Engineer: How does a nanobody grip a patch of helix and loop where small alanines and threonines lie among tyrosines and acidic side chains? The target is a eukaryotic E2 ubiquitin-conjugating enzyme.

Target sequence: MATKRLRKEYVALQRNPVENIRAAPLENNILEWHYVITGTEGTPYEGGFYHGKLKFPPEYPMKPPSVIMCTPNGRFDINRRICLSMSDFHPETWNPLWAVGSILTGLYSFMLENKLTTGGVVTTEDAKRAYATASLEYNCKDKNFRVLFADLVRMQREKEKASAAPKEPVVIVID

Starting nanobody: QVQLQESGGGLVQPGGSLRLSCAASGTINDIEAMGWYRQAPGKERELVASILYSDRTFYAESVEGRFTISRDNVKNTLYLQMNSLKPEDTAMYYCRDLELGSWGQGTQVTVSS

Predicted structure:
């Protein structure tokens, strides 16, 4: 049941991409999906690449997935379940017709709000901007990110090559 | 909550150097984003430098190459090394916990001949 539904959702997402959102299942576990949300201009998340997981129960779509953020971001605790109306914290508000694209759109919309929830944190906008700038480099340390989002890994590596000088400047470090 | 106390400000000649310190008391979270801000008379506070993960640093264009932020997690202390100081660097300097938003009291830096 869950496997057949999730294969259909993957095909649908590939055919009709959602802006600023990418998602794909692990090759060896269709119940675990990885997503990347890109931060939009005019927000503290601008330029950020936010990697996370959706963990689907075998009863999906009758039961909601858990939603987890992996990238430090200043809005959500990393590697912890996030309380959303579309997540496993709220089965009473879950709609079995919702799909991965809807869940991730809702996650990003909630990310842009300042409401507190289980799995959330409160930080300054400057912290969020620091996390955004460091996010893609952070994500490249994750094996699943590298496998599923290889084009983003290449983007980061090209950025690192462009910033490397042919000759390193002499830097005096003072304690 | 984290309490922050800056020190190391003073009067210095143009081209000189100062090292600011910020002692933190209290529990620091696993994600440790900290920053230095400054406020010149009549201007808004501006972020001068920040540090994340003990080694990921960011600098305002106006200070890049001249200022260095660092931290000592054992001493729970944040530093700002300021070299090649200019009169334009004259300001009250504040330490901030970017995670919690806590501010220090500030330390005055004056660059004047």
């Amino acid at each position: 049941m869950a496997t057949k539904r999730l294969r259909k959702e993957y095909v649908a997402l590939q055919r009709n991409p959602v802006e600023n959102i990418r998602a794909a299942p692990l090759e060896n576990n269709i119940l675990e999906w990885h997503y990347v949300i890109t931060g939009t201009e005019g927000t503290p998340y601008e330029g950020g690449f936010y990697h996370g997981k959706l963990k689907f129960p075998p009863e999906y779509p009758m039961k909601p997935p858990s939603v987890i953020m992996c990238t430090p971001n200043g809005r959500f605790d990393i590697n912890r379940r996030i309380c959303l109306s579309m997540s496993d914290f709220h089965p009473e508000t879950w709609n079995p017709l919702w799909a991965v694209g809807s869940i991730l759109t809702g996650l990003y919309s909630f990310m842009l709000e300042n409401k507190l929830t289980t799995g959330g944190v409160v930080t300054t906008e400057d912290a969020k901007r620091a996390y955004a700038t460091a996010s893609l480099e952070y994500n490249c340390k994750d094996k699943n990110f590298r496998v599923l989002f290889a084009d983003l890994v290449r983007m980061q590596r090209e950025k690192e090559k462009a910033s490397a000088a042919p000759k390193e400047p002499v830097v005096i470090v003072i304690d | 909550q984290v309490q922050l106390q800056e020190s190391g400000g003073g009067l210095v000649q143009p081209g000189g150097s100062l090292r600011l310190s910020c002692a933190a008391s209290g529990t620091i979270n696993d994600i440790e984003a900290m920053g230095w801000y400054r406020q010149a008379p009549g201007k808004e506070r501006e972020l001068v430098a920040s540090i994340l993960y003990s080694d990921r640093t960011f600098y305002a264009e106006s200070v890049e190459g001249r200022f260095t932020i660092s931290r000592d997690n054992v001493k729970n202390t944040l530093y700002l090394q300021m070299n090649s100081l200019k009169p334009e660097d004259t300001a009250m300097y504040y330490c901030r916990d970017l995670e919690l938003g806590s501010w220090g009291q500030g330390t005055q830096v004056t660059v004047s001949s």

Analyst: It has to fit a shallow surface while satisfying the polar groups it covers. All structures and outcomes here are computed, with no experimental check. Numbering runs sequentially along each chain, without an antibody scheme. Pro72, Ile78 and residues above 120 belong to the target, and the others we name to the binder.

Engineer: What does R56Y/F58N/E99D do to affinity?

Analyst: Predicted affinity rises greatly, making this mutant the incumbent. The start has no reliable pose. Now Tyr56 in CDR2 lies against target Thr133, Ala134 and Glu137 and hydrogen-bonds to the Thr133 backbone. Asn58 grazes Thr133, while Asp99 in CDR3 hydrogen-bonds to Tyr131. The three replacements share the credit.

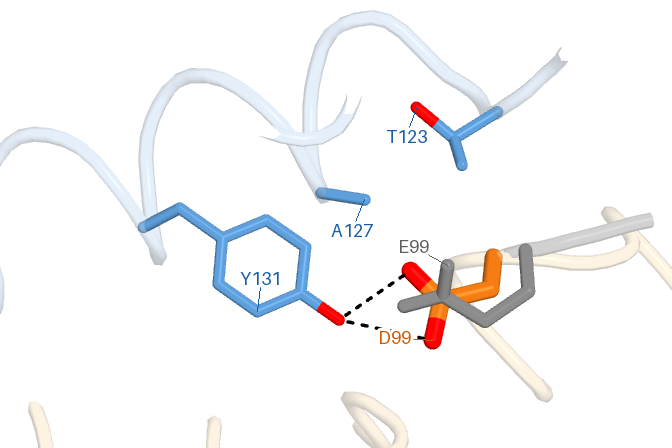
E99D near target Thr123, Ala127 and Tyr131, with the old side chain gray, the new orange and target residues blue. The close-ups each come from a single predicted structure, whose polar contacts are dashed; the description keeps to bonds found in a majority of the models.

Engineer: Is L98M favourable?

Analyst: Yes, it is predicted to be, and we keep it. Like leucine, this CDR3 methionine rests on target Asp126 and Ala127, while a backbone-to-backbone bond with Thr124 passes to Asp99. The flexible side chain may let the loop settle better.

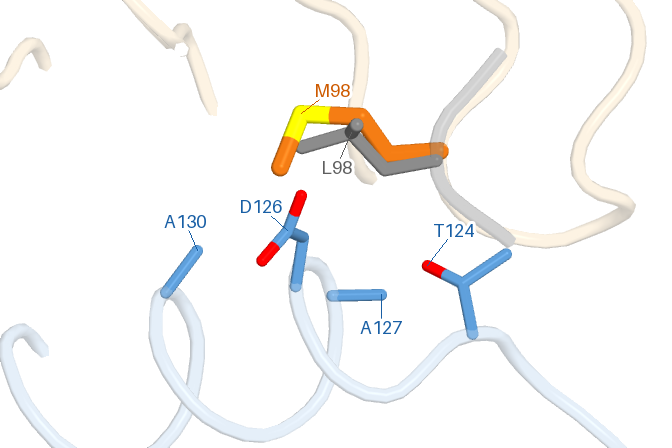
L98M beside target Thr124, Asp126, Ala127 and Ala130.

Engineer: Would L52T/Y53W/R96P improve on the incumbent?

Analyst: No, it is a large predicted setback, with no dependable pose. In CDR2, Leu52 covers target Ala130 and Tyr131, and Tyr53 meets Pro72, Tyr131 and Tyr138. Threonine offers less hydrophobic surface and tryptophan needs more room. In CDR3, proline cannot keep Arg96's salt bridge to Asp126. Any of these could be responsible.

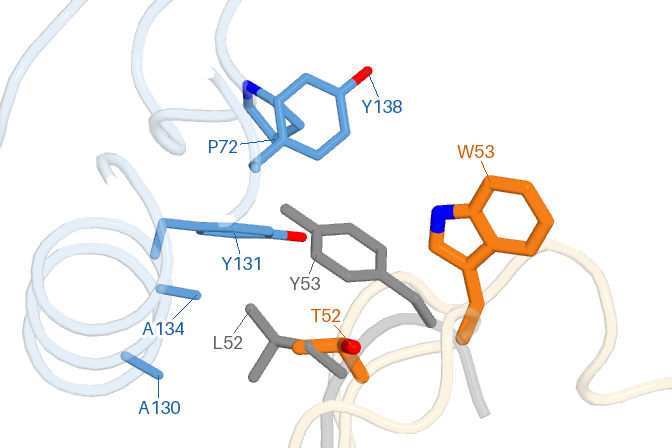
Y53W and L52T laid onto the earlier pose, near target Pro72, Ala130, Tyr131 and Tyr138.

Engineer: What is your estimate for L52M/R96K/G101S?

Analyst: Binding weakens sharply, by this estimate, and no clear pose emerges. Methionine stays hydrophobic and lysine positive, but they may not reproduce Leu52's fit or Arg96's pairing with Asp126. Gly101 only brushes Thr124, though serine could restrict CDR3's backbone.

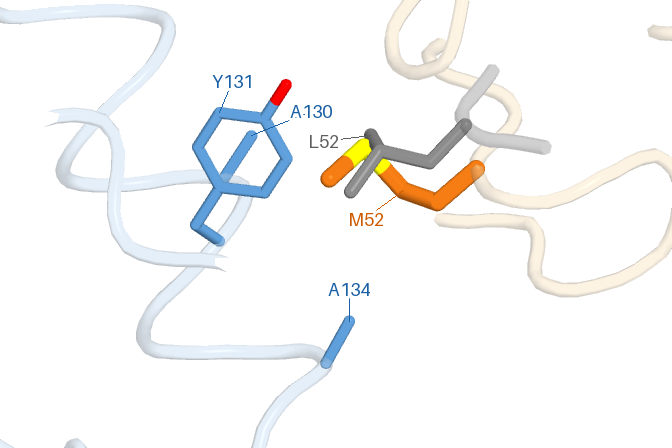
L52M beside target Ala130, Tyr131 and Ala134.

Engineer: How does E32N/A33V/Y53F affect affinity?

Analyst: Computed affinity increases, and all three carry forward. In CDR1, Val33 packs against target Ala130 and Tyr131, where alanine hardly reached the surface, while Asn32 gives up most of glutamate's contact with Tyr131. Phe53 keeps only Pro72. Meanwhile Ile31 gains Ile78, Leu52 gains Ala134 and Asp99 gains Thr123, suggesting a snugger fit overall.

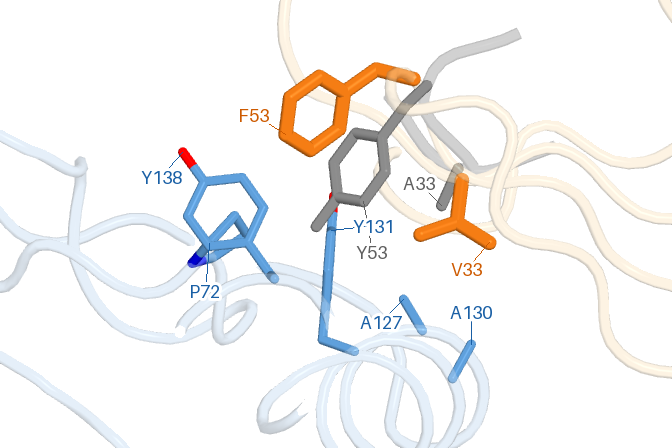
Y53F and A33V near target Pro72, Ala130, Tyr131 and Tyr138.

Engineer: Is N32Y/F53V/Y56V a favourable change?

Analyst: No, it is strongly unfavourable in the prediction. Tyr32 merely skims Tyr131, Val53 falls short of Pro72, and Val56 keeps Ala134 and Glu137 but loses Thr133. The pose moves, breaking a backbone-to-backbone bond that the incumbent makes between Met98 and Thr124. Valine probably lacks the reach of these rings.

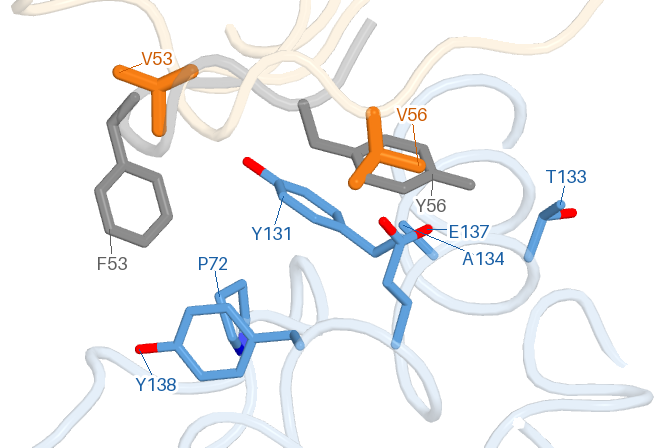
Y56V and F53V near target Pro72, Thr133, Ala134 and Glu137.

Engineer: Would switching to I31F/N58D/D99T help?

Analyst: No, the modelled setback is large. Phe31 reaches Pro72, but Phe53 loses it, and Leu52 leaves Ala130 and Ala134. Thr99 still hydrogen-bonds to Tyr131 without packing on it, and Asp58 remains peripheral. New contacts, including a salt bridge from binder Asp55 to target Lys141, apparently do not compensate.

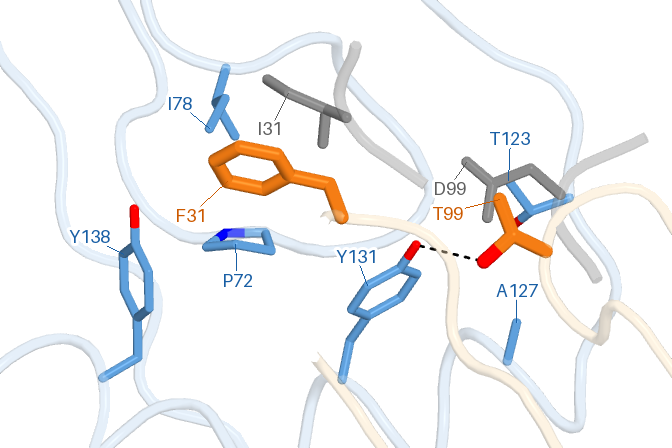
D99T and I31F near target Pro72, Ile78, Thr123 and Tyr131.

Engineer: Does N32F/S50Y/F53Y strengthen, weaken or preserve binding?

Analyst: It weakens it, by this estimate. Phe32 finds no lasting partner, although Tyr50 in CDR2 sits on Ala130, which serine only grazed, and Tyr53 adds Tyr138. Ile31 loses Ile78, Leu52 loses Ala134 and Asp99 stops packing on Tyr131, so the added bulk may unseat its neighbours.

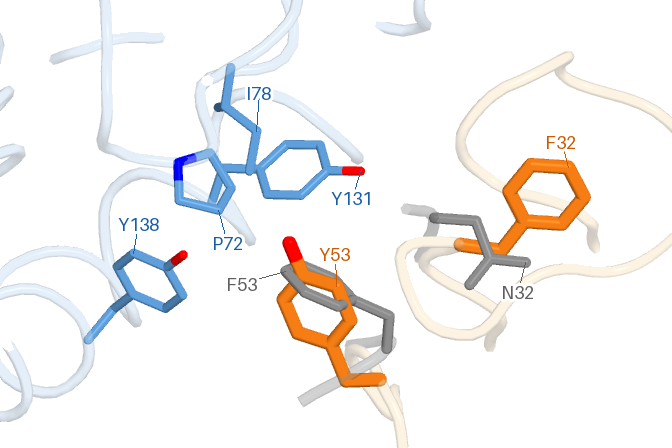
F53Y and N32F near target Pro72, Ile78, Tyr131 and Tyr138.

Engineer: What happens to affinity with Y56G/N58R/D99S?

Analyst: Predicted affinity falls steeply. Glycine gives up all of Tyr56's hold on the helix, and Arg58 leaning on Thr133 seems a poor substitute. Ser99 retains the Tyr131 hydrogen bond but not aspartate's packing. The binder shifts, and Met98's backbone pairing with Thr124 goes.

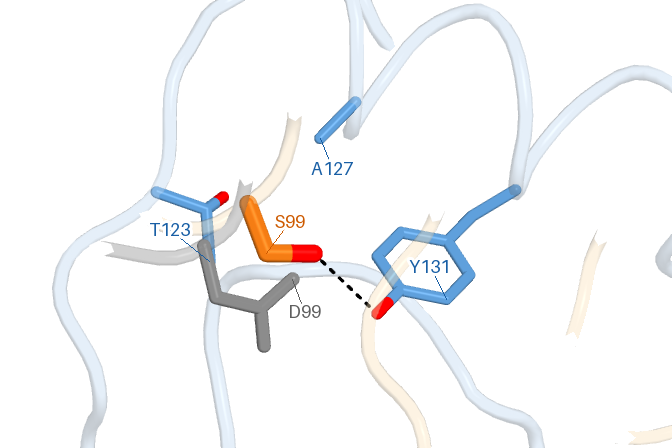
D99S beside target Thr123, Ala127 and Tyr131.

Engineer: Could you say whether L100S is favourable?

Analyst: It is predicted to be about neutral, so the incumbent stays. Leu100 in CDR3 has no consistent contact, and serine only brushes Thr124. Val33 loses Ala130 and Asp99 its packing on Tyr131, at little apparent cost.

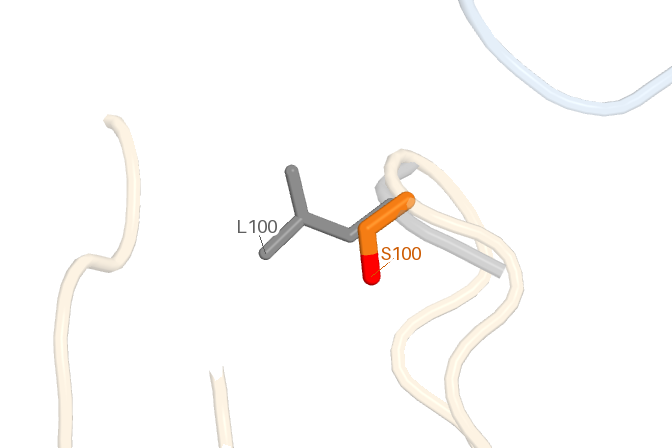
L100S, with no target residue close enough to draw.

Engineer: Would V33F/N58T/R96F make a better binder?

Analyst: No, it is a major predicted setback, without a credible pose. Phe33 may crowd the space valine fills over Ala130 and Tyr131, and Phe96 cannot form a salt bridge with Asp126. Thr58 replaces only a marginal contact with Thr133.

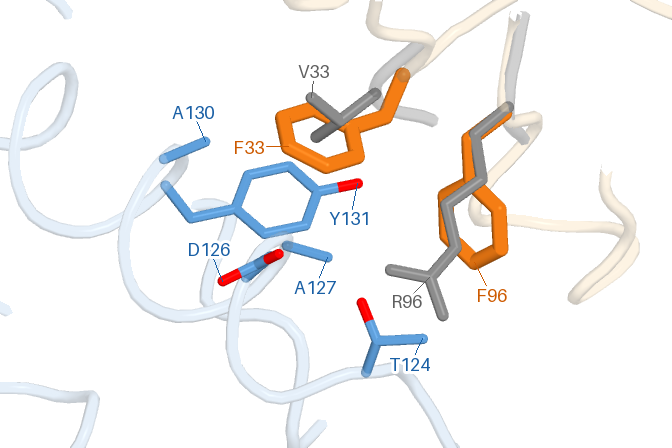
V33F and R96F laid onto the earlier pose, near target Asp126, Ala130 and Tyr131.

Engineer: How would you rate V33A/S50K/D99E?

Analyst: Binding is expected to weaken greatly, and the pose is unresolved. Alanine trims Val33's packing, lysine puts a long charged chain near Ala130, and glutamate pushes Asp99's carboxylate farther out, perhaps spoiling its fit against Tyr131.

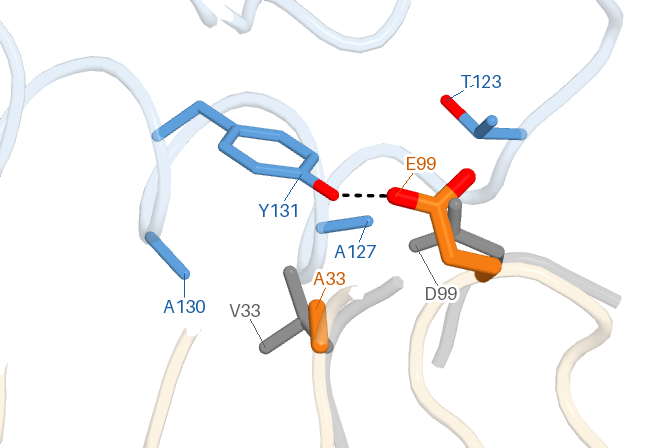
D99E and V33A near target Thr123, Ala127, Ala130 and Tyr131.

Engineer: And the effect of V33A/S50R/L52I on affinity?

Analyst: Computed affinity decreases. Ala33 keeps Tyr131 but loses Ala130, and Ile52 loses Ala134. Arg50 lies on Ala130 and hydrogen-bonds to Thr133, but Tyr56 lets go of Thr133, and framework Tyr37 loses its hydrogen bond to target Asp126. The new contacts seem worth less than the old.

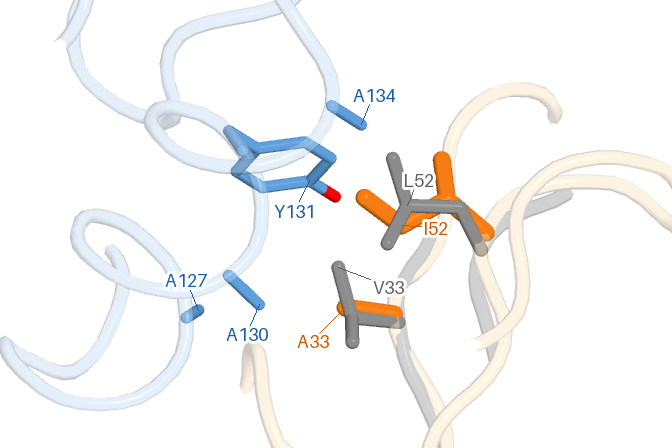
L52I and V33A beside target Ala127, Ala130, Tyr131 and Ala134.

Engineer: Is V33A/Y56R/M98F favourable?

Analyst: No, the prediction is very unfavourable, with no trustworthy pose. It shrinks Val33, removes Tyr56's ring from the helix and puts a rigid ring where Met98 fits against Asp126 and Ala127. Their separate costs are unknown.

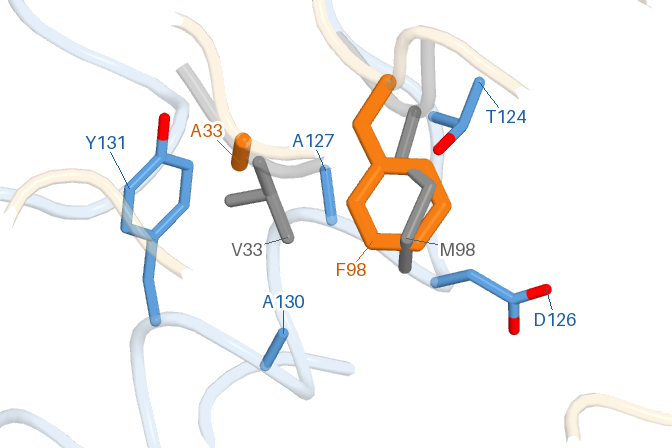
M98F and V33A laid onto the earlier pose, near target Asp126, Ala127, Ala130 and Tyr131.

Engineer: Would L52W/Y56F/N58G be an improvement?

Analyst: No, it is a large modelled setback. Trp52 extends to Pro72 and Tyr138 and hydrogen-bonds to the Ala130 backbone, so it hardly lacks contacts. Phe56, without a hydroxyl, loses Thr133 and picks up Tyr138, while Gly58 touches nothing steadily. Releasing Thr133 may contribute.

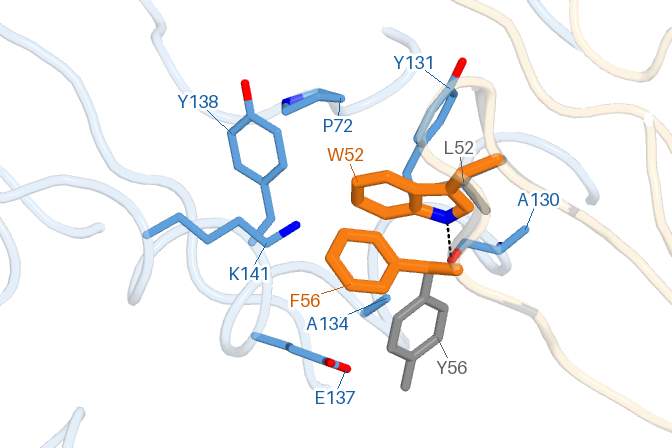
L52W and Y56F near target Pro72, Ala130, Ala134, Glu137 and Tyr138.

Engineer: What is your estimate for Y56R alone?

Analyst: Predicted binding weakens greatly. Arginine keeps the Thr133 backbone bond and the Ala134 contact, and adds a salt bridge to Glu137, but loses tyrosine's packing on Thr133 and Glu137. An exposed ion pair probably cannot replace a flat ring against the helix.

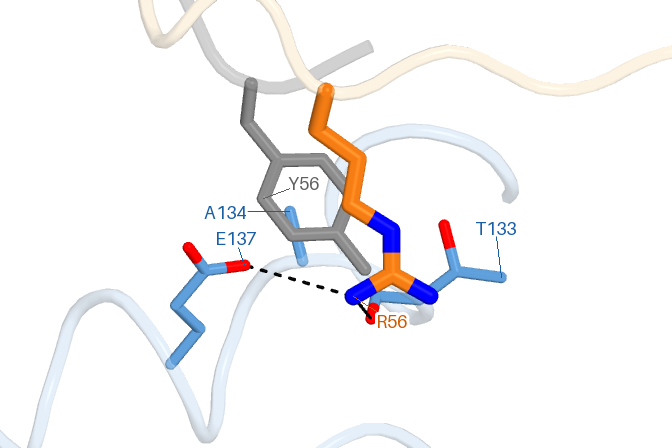
Y56R beside target Thr133, Ala134 and Glu137.

Engineer: What does V33W do to affinity?

Analyst: Predicted affinity drops sharply, and no convincing pose remains. Valine fits against Ala130 and Tyr131, where an indole is probably too large.

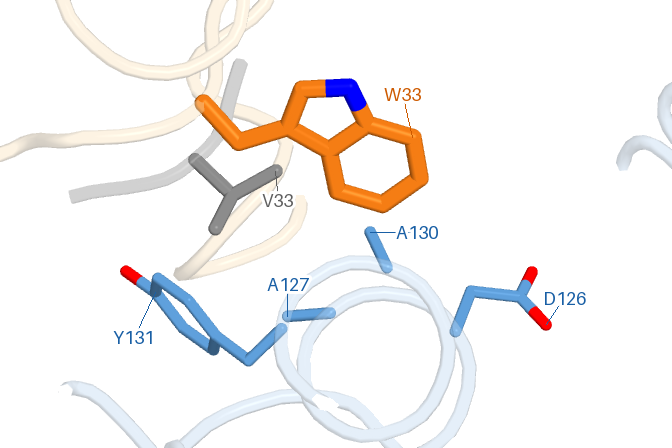
V33W beside target Asp126, Ala127, Ala130 and Tyr131.

Engineer: Is D99Q favourable?

Analyst: No, it is predicted to be highly unfavourable. Glutamine loses the Tyr131 hydrogen bond and only skims that residue, Ala127 and the Val122–Thr124 loop. Ile31, Val33 and Leu52 each lose a contact too. Aspartate's short reach and charge may both matter.

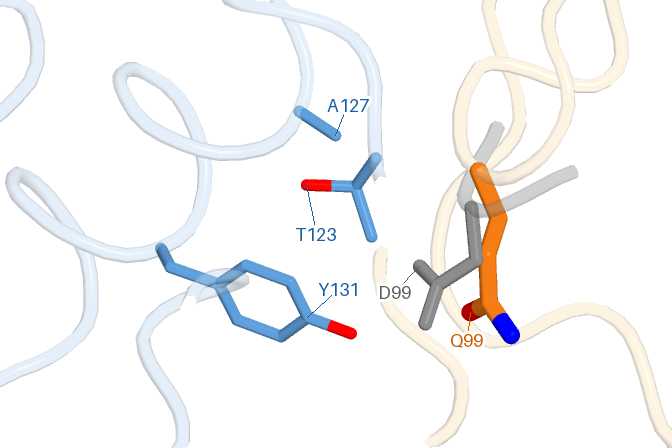
D99Q beside target Thr123, Ala127 and Tyr131.

Engineer: Which design comes out best overall?

Analyst: The one carrying E32N/A33V/Y53F/R56Y/F58N/L98M/E99D, which has a confidently modelled interface and is predicted to bind far better than the start.

Final sequence: QVQLQESGGGLVQPGGSLRLSCAASGTINDINVMGWYRQAPGKERELVASILFSDYTNYAESVEGRFTISRDNVKNTLYLQMNSLKPEDTAMYYCRDMDLGSWGQGTQVTVSS

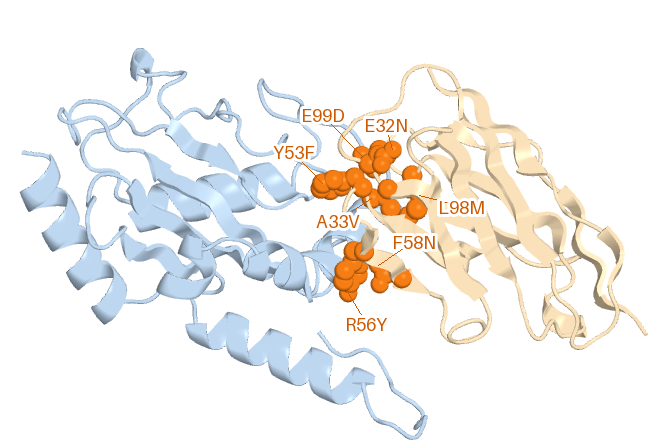
The final complex, with the target pale blue, the binder pale orange and side chains that differ from the start as orange spheres.

Engineer: So what does this target want from a binder?

Analyst: The predictions favour moderately sized hydrophobic side chains around target Ala130 and Tyr131, supplied by Val33 and Leu52, with Ile31 reaching Ile78 and Phe53 on Pro72. They favour tyrosine at 56, lying along the helix and bonding to the Thr133 backbone, and aspartate at 99, bonding to Tyr131. Met98 fits against Asp126 and Ala127 while its backbone pairs with Thr124. Arg96 and Tyr37 hold Asp126, though neither is changed in isolation.

Position 100 tolerates serine. The clearest things to avoid are tryptophan at 33, arginine at 56 and glutamine at 99. Less certainly, since they come in combinations, avoid bulk at 50 and replacements of Leu52 or Arg96. Extra contacts or salt bridges are not expected to help when they cost this close packing.